The target was angiopoietin-like protein 8 isoform X3 from Ambystoma mexicanum, possibly a single domain of it: MLGRETQQLWLLGKQLKGSILELQTEEKSIQRQSADIRKAFDEVLEGHQALERHVRKLELRLNGEWRPAKQRRASYLSRLKTQTEQQNLTLRFLMDIVQHQQQQMAEQRQQLSQLQEQIPNHLATRLR

The starting design was a 64-residue minibinder: MSISKLDWDKLLNILEKLAKNQKKLADDPDEEVLESIEELLEEIEEFAKEYLEMRKEKEKKKKQ

This is the structural model for those sequences.
Amino acid sequence: MLGRETQQLWLLGKQLKGSILELQTEEKSIQRQSADIRKAFDEVLEGHQALERHVRKLELRLNGEWRPAKQRRASYLSRLKTQTEQQNLTLRFLMDIVQHQQQQMAEQRQQLSQLQEQIPNHLATRLR
Amino acid sequence: MSISKLDWDKLLNILEKLAKNQKKLADDPDEEVLESIEELLEEIEEFAKEYLEMRKEKEKKKKQ
Repeated sequence: MLGRETQQLWLLGKQLKGSILELQTEEKSIQRQSADIRKAFDEVLEGHQALERHVRKLELRLNGEWRPAKQRRASYLSRLKTQTEQQNLTLRFLMDIVQHQQQQMAEQRQQLSQLQEQIPNHLATRLR
Repeated sequence: MSISKLDWDKLLNILEKLAKNQKKLADDPDEEVLESIEELLEEIEEFAKEYLEMRKEKEKKKKQ
């Protein structure tokens, strides 16, 4: 037999279960987004290393070329070196941002786990 | 928990374009691809500025 207080607790538990499920869904979506960003960032790091090798290759070729071709390639090489150095600086800052986002994700996951442990045993079983 | 107002999907798209353009530039000299990479780096810097401002606001709220 459900009393007034028991029905109110059941309704509150049902509302809490719904809120936790919404937070878990959002957390999973953000976790996948963070993983995708990390994968794309790693690909950019590989591309940066490829450009550094390309710069070295162009420097060696420049030493072997005669004057008219050398000046045009020297201008392009100088611009490419400047951009590659800018990439290095930008990617260092972005690495810190990506790492900080991963730490925030871990903290949110821990907070959700603690909230689930505070739910009465009956409701906690249904939320799992 | 409130989610950041930063557009992380935009960052993902920028990084994917950047990796593609880096591979193109490593294969052949191309001033247009070089300029495209410069624009993408500027977009990343704008994203980073927004991130740092959001982080400062979060730290101020924690002190309160």

The site spanned two helical stretches of the target, roughly Q33 to H54 and Y76 to E107. Binder helix 1 lay mainly along the former and helix 2 along the latter. All structures and outcomes were computed rather than measured, so every effect on binding is a prediction. Each variant was made from and compared with the current lead, initially the starting design.

The first variant combined M1N, away from the interface, with E38D, at a glutamate that formed a salt bridge with target R79 and rested against Q83. The predictions suggested no real difference in affinity, and the lead was kept. D38 hydrogen-bonded to target Q83, while both it and binder E35 lost their bridges to R79, which therefore seemed dispensable here.

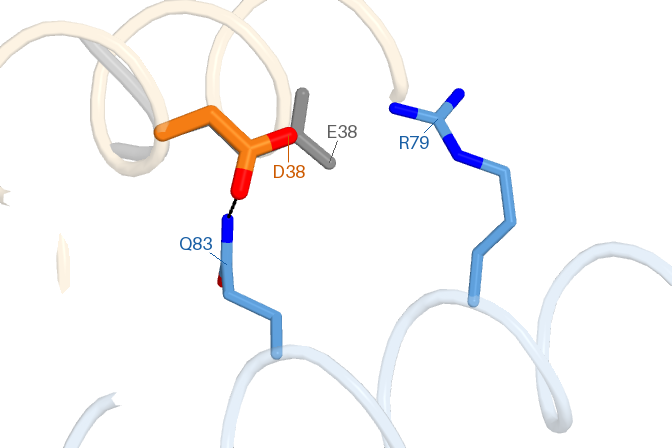
E38D beside target R79 and Q83, with the old side chain in gray, the new one in orange and target residues in blue. The close-ups each come from a single predicted structure, whose polar contacts are dashed; the text counts only contacts that most of the models share.

P29M changed a loop proline touching target Y76, and Y51H a tyrosine that contacted target I97 and hydrogen-bonded to H100. The computed verdict was an impaired binder. M29 added target R72, but H51 kept only I97. Losing the H100 contact or the proline's rigidity could have been responsible.

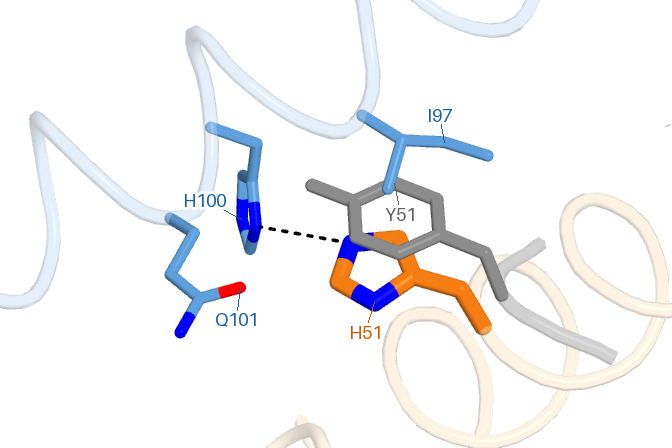
Y51H with target I97, H100 and Q101.

In helix 2, E35D shortened a salt-bridge partner of target R79, and A48K replaced an alanine that grazed target I97. The substitutions greatly enhanced predicted affinity, and this variant became the current lead. D35 kept the bridge, while K48 lay against target F93, as did binder F47 and Y51. Lysine's long aliphatic stem may have helped cover that ring, although neither mutation was tested alone.

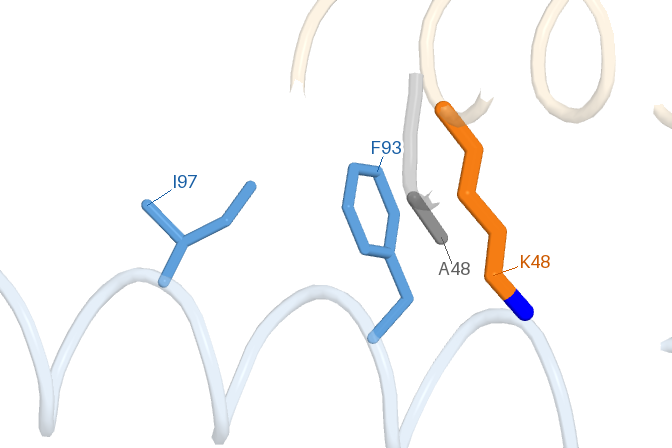
A48K with target F93 and I97.

L11F enlarged a helix 1 leucine in marginal contact with target I97, and M54A trimmed a residue with no lasting partner. The models pointed to a gain in affinity, and both mutations were carried forward. F11 reached target I37, F93, L94 and I97, whereas A54 stayed uninvolved. The ring plausibly filled a hydrophobic patch between the target helices, though its effect was not isolated.

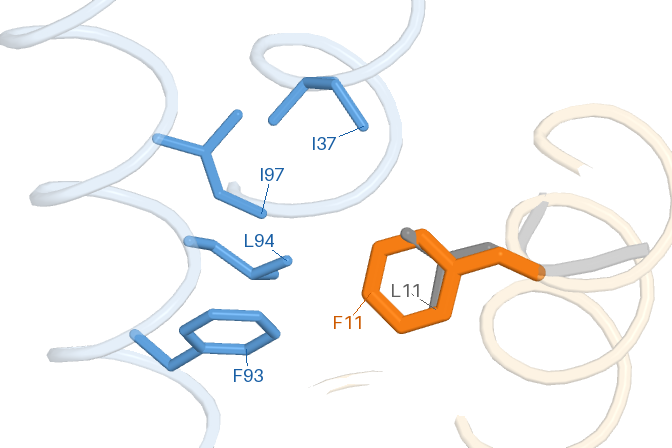
L11F with target I37, F93, L94 and I97.

I37R replaced a binder isoleucine resting on target Q83, and E59D a glutamate at the fringe of target H100. This variant was predicted to be a weaker binder. R37 hydrogen-bonded to target Q83, T84 and Q87, but binder F11 lost target I97. The new bonds may not have repaid the cost of accommodating a bulky charge.

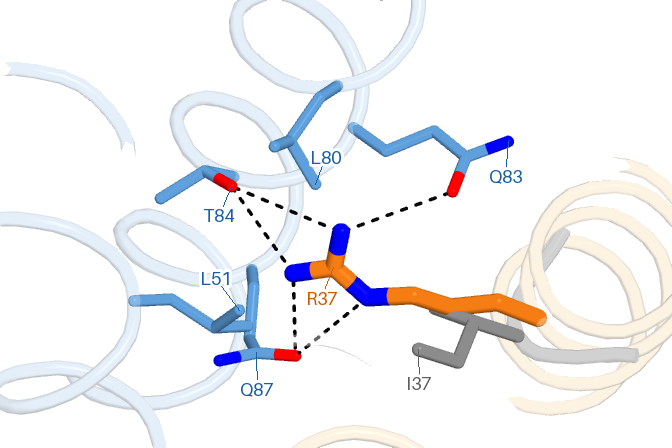
I37R with target L51, L80, Q83, T84 and Q87.

K23N removed a helix 1 lysine salt-bridged to target E46, and F47W enlarged a helix 2 ring touching target F93. The pair was neutral with respect to modelled affinity and was not retained. N23 only brushed target G47 and A50, while W47 stayed on F93, suggesting that the bridge was not essential.

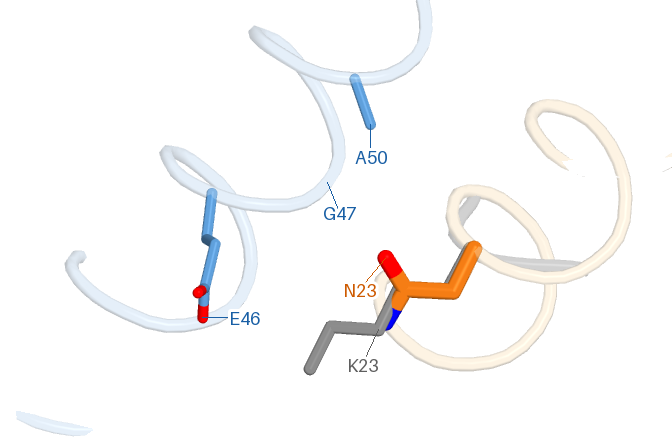
K23N with target E46, G47 and A50.

E31K and K58D reversed charges at opposite ends of helix 2, where E31 leaned on target Y76 and K58 skimmed target Q104. The predictions indicated a loss in affinity. K31 sat near the positive target R79, and D58 had no stable partner. Repulsion in this pose may have contributed, as may the loss of binder F11's contact with target F93.

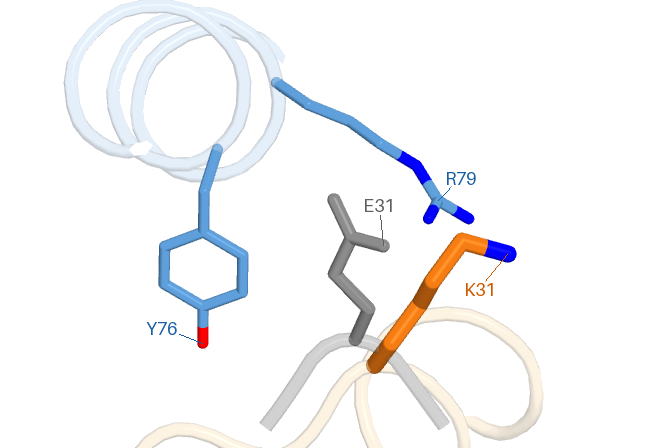
E31K with target Y76 and R79.

L25A shortened a leucine against target L51, and L34R replaced one nestled among target Y76, R79, L80 and Q83. The modelled verdict was a severely impaired binder. A25 hardly reached the target, and R34 gave up the leucine's contacts and approached target R79. Lost hydrophobic packing and like-charge repulsion were both plausible causes.

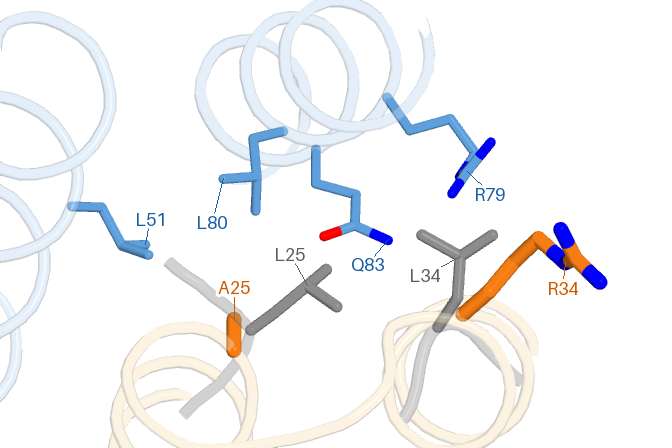
L34R and L25A with target L51, R79, L80 and Q83, the old binder superimposed on the new pose.

K48V altered the lysine lying on target F93, and E59N the glutamate near target H100. These substitutions sharply reduced predicted affinity. V48 still touched F93, N59 had no persistent contact, and binder F11 lost target I37 and I97. A short, β-branched valine, less suited to a helix, may have disturbed the surrounding packing.

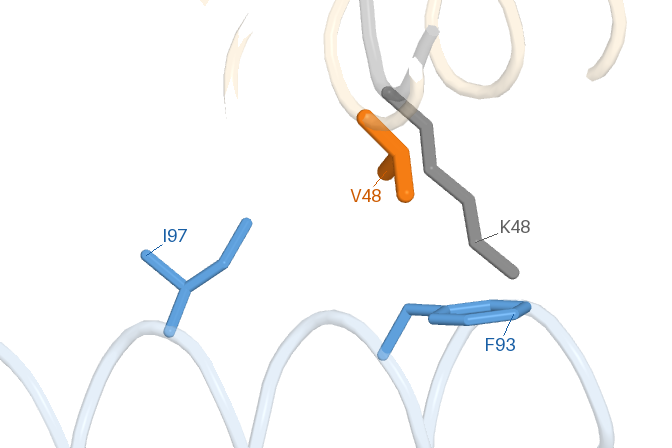
K48V with target F93 and I97.

D30S changed a loop residue that grazed target Y76, and E31K again replaced its neighbour on that ring. The models implied essentially unchanged affinity, and the lead stood. S30 remained marginal, and K31 only brushed target R79. Lysine at this position therefore did not appear harmful in every setting.

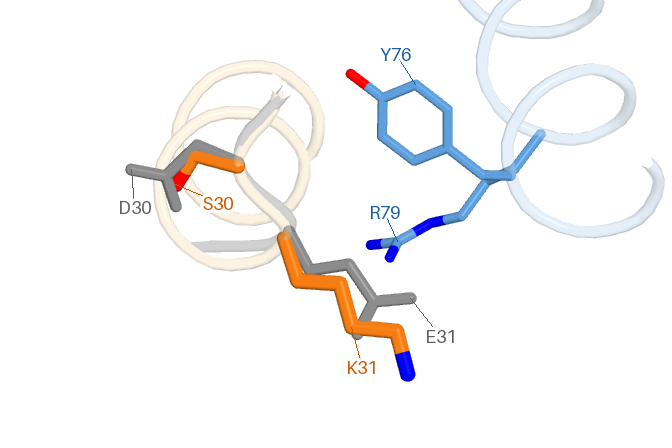
E31K and D30S with target Y76 and R79.

L12Y and L25R replaced helix 1 leucines, the former touching target D36 and I37 and the latter target L51. The result was a much poorer predicted binder. Y12 traded target I37 for A40, while R25 contacted target L51 and L80 and hydrogen-bonded to Q87. Binder F11 and L15 lost target F93 and L94, respectively, suggesting that the larger residues unsettled the helix's fit.

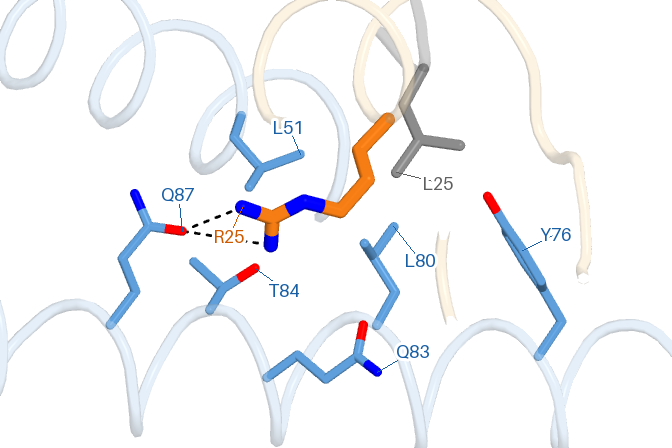
L25R with target L51, Y76, L80, Q83, T84 and Q87.

L34M exchanged the leucine among target Y76, R79, L80 and Q83, and K58E reversed a charge near target Q104. The mutations left computed affinity about the same and were not adopted. M34 reproduced the leucine's contacts, as might be expected of a similarly sized nonpolar residue, and E58 stayed peripheral.

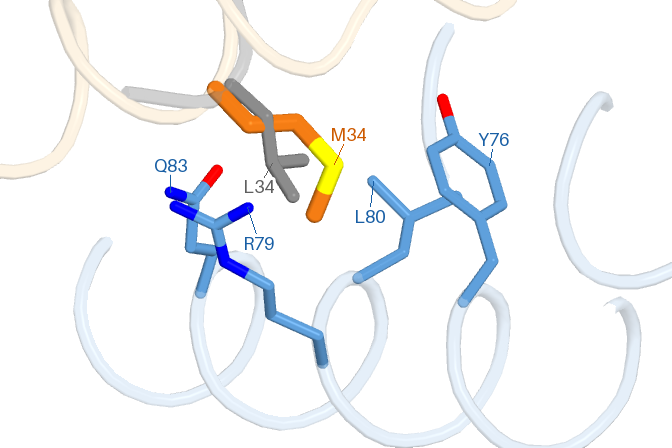
L34M with target Y76, R79, L80 and Q83.

Q22R replaced a glutamine that spanned the target helices, hydrogen-bonding to the V44 backbone and to Q87, and D30F changed the loop aspartate near target Y76. The predictions pointed to a large loss in affinity. R22 bonded to target T84 and Q87 but left V44, as did binder L18, while F30 remained marginal. Arginine was probably too long for the space that glutamine had occupied.

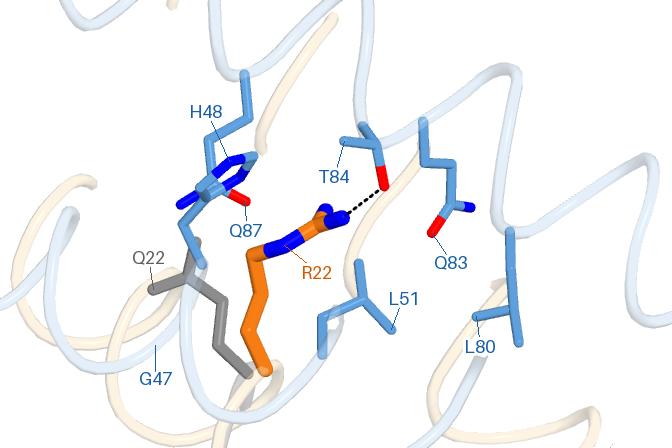
Q22R with target G47, H48, L51, L80, Q83, T84 and Q87.

Near the end of helix 1, L25V and A26M changed residues touching target L51 and A50, respectively. The computed verdict was an equivalent binder, and the lead was unchanged. V25 kept target L51 and added L80, and M26 extended to target L51 and H54. These gains may have been offset as binder L15 and A19 left target V44.

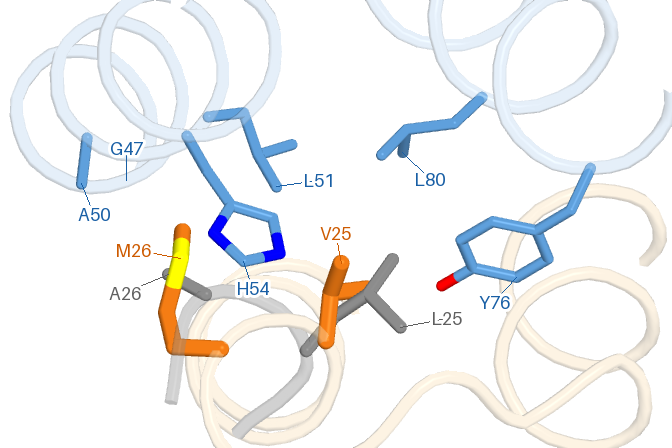
L25V and A26M with target G47, A50, L51, H54, Y76 and L80.

L15N replaced a leucine contacting target A40, V44 and L94, and A26S the alanine on target A50. The substitutions were neutral for predicted affinity and were not kept. S26 preserved its contact, while N15 retained only target L94. The contacts did not explain this tolerance.

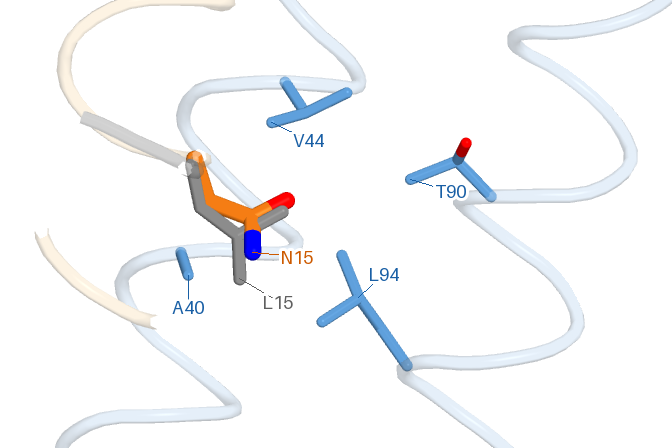
L15N with target A40, V44, T90 and L94.

In helix 2, E31L changed the glutamate on target Y76, and I44H an isoleucine against target T90. The models indicated a steep drop in affinity. L31 stayed on Y76 and H44 touched target T90 and F93, but binder Q22 lost target V44 and binder L34 lost target L80. A polar ring may have fitted poorly at position 44, though E31L could not be excluded.

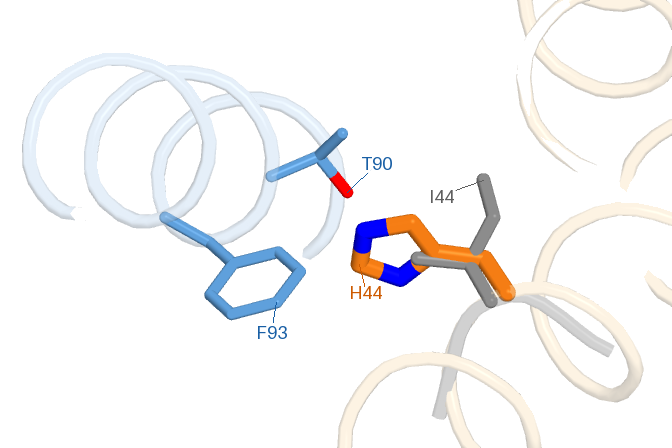
I44H with target T90 and F93.

N13G altered a helix 1 residue outside the interface, and L34A truncated the leucine among target Y76, R79, L80 and Q83. This variant was predicted to be a comparable binder and did not replace the lead. A34 kept only the backbone hydrogen bond to target Q83. The leucine's packing thus seemed dispensable, pointing to charge or to L25A as the earlier problem with L25A/L34R.

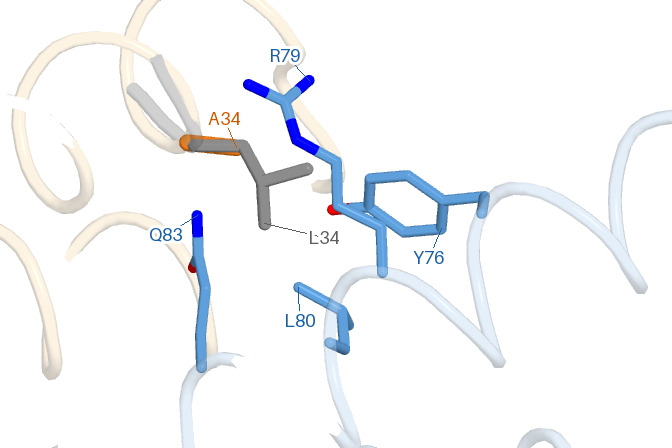
L34A with target Y76, R79, L80 and Q83.

L18I changed a leucine touching target V44, and A26G removed the methyl group on target A50. Together they strongly reduced modelled affinity. I18 still met V44, and G26 exchanged its packing for a backbone hydrogen bond to target H54, while other helix 1 contacts shifted. Glycine's flexibility or isoleucine's branching may have altered how the helix sat.

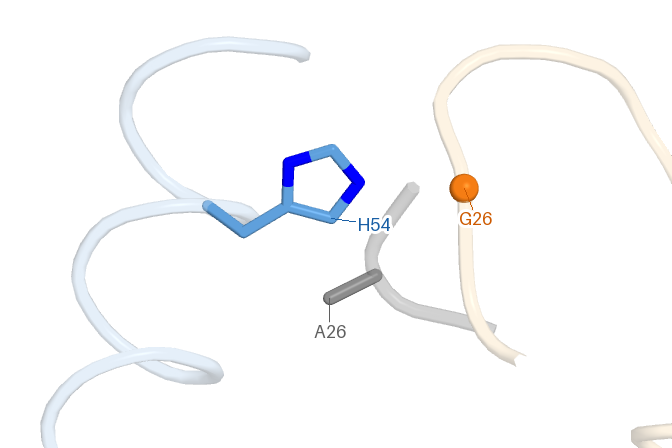
A26G with target H54, the old binder superimposed on the new pose.

F11L reverted the ring contacting target I37, F93, L94 and I97, and L34V shortened the leucine among target Y76, R79, L80 and Q83. The predictions suggested little difference in affinity, and the lead remained. L11 only grazed target I37 and I97, while V34 kept target Y76, R79 and the backbone bond to Q83. The contacts did not explain this result, which cautioned against crediting the earlier gain to F11 alone.

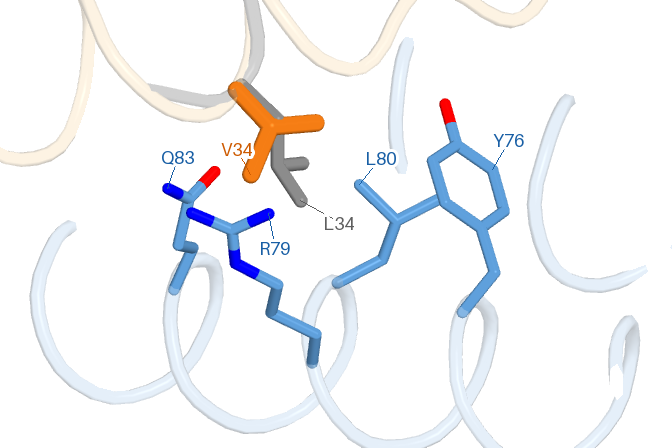
L34V with target Y76, R79, L80 and Q83.

The best design carried L11F, E35D, A48K and M54A, had a confidently modelled interface, and was predicted to bind far better than the start: MSISKLDWDKFLNILEKLAKNQKKLADDPDEEVLDSIEELLEEIEEFKKEYLEARKEKEKKKKQ

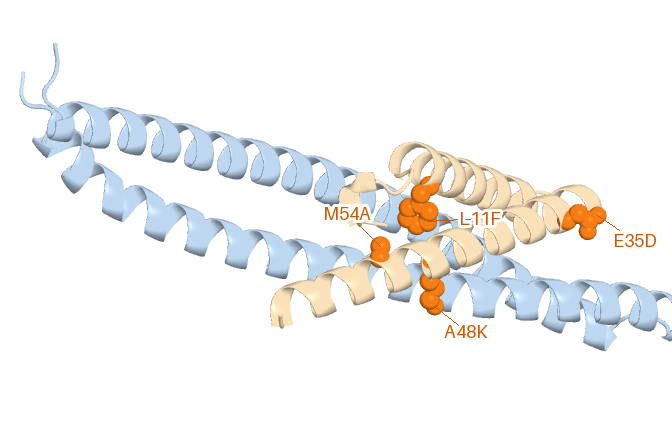
The final complex, with the target in pale blue, the binder in pale orange and side chains that differ from the start as orange spheres.

Overall, the predictions favored a largely nonpolar binder face laid along both target helices, although paired mutations left individual roles inferred. The largest gain accompanied coverage of target F93 by binder F47, K48 and Y51, suggesting a long side chain at 48 flanked by aromatics. Nearby, binder W8, F11 and L12 covered the patch around target I37 and I97, with leucine also tolerated at 11. Elsewhere on the binder, the models favored glutamine at 22 to link target V44 and Q87, leucine or valine at 25 against target L51, leucine at 18, and isoleucines at 37 and 44 against target Q83 and T90. Position 34 accepted nonpolar residues of several sizes, and the salt bridges to target E46 and R79 appeared expendable.

The changes to avoid, each part of a variant with weaker predicted binding, were chiefly arginine at binder positions 22, 25, 34 or 37, histidine at 44 or 51, alanine at 25, glycine at 26 and valine at 48. New hydrogen bonds did not rescue the arginine variants that made them, so preserving the fit of the helices seemed more valuable than adding polar contacts.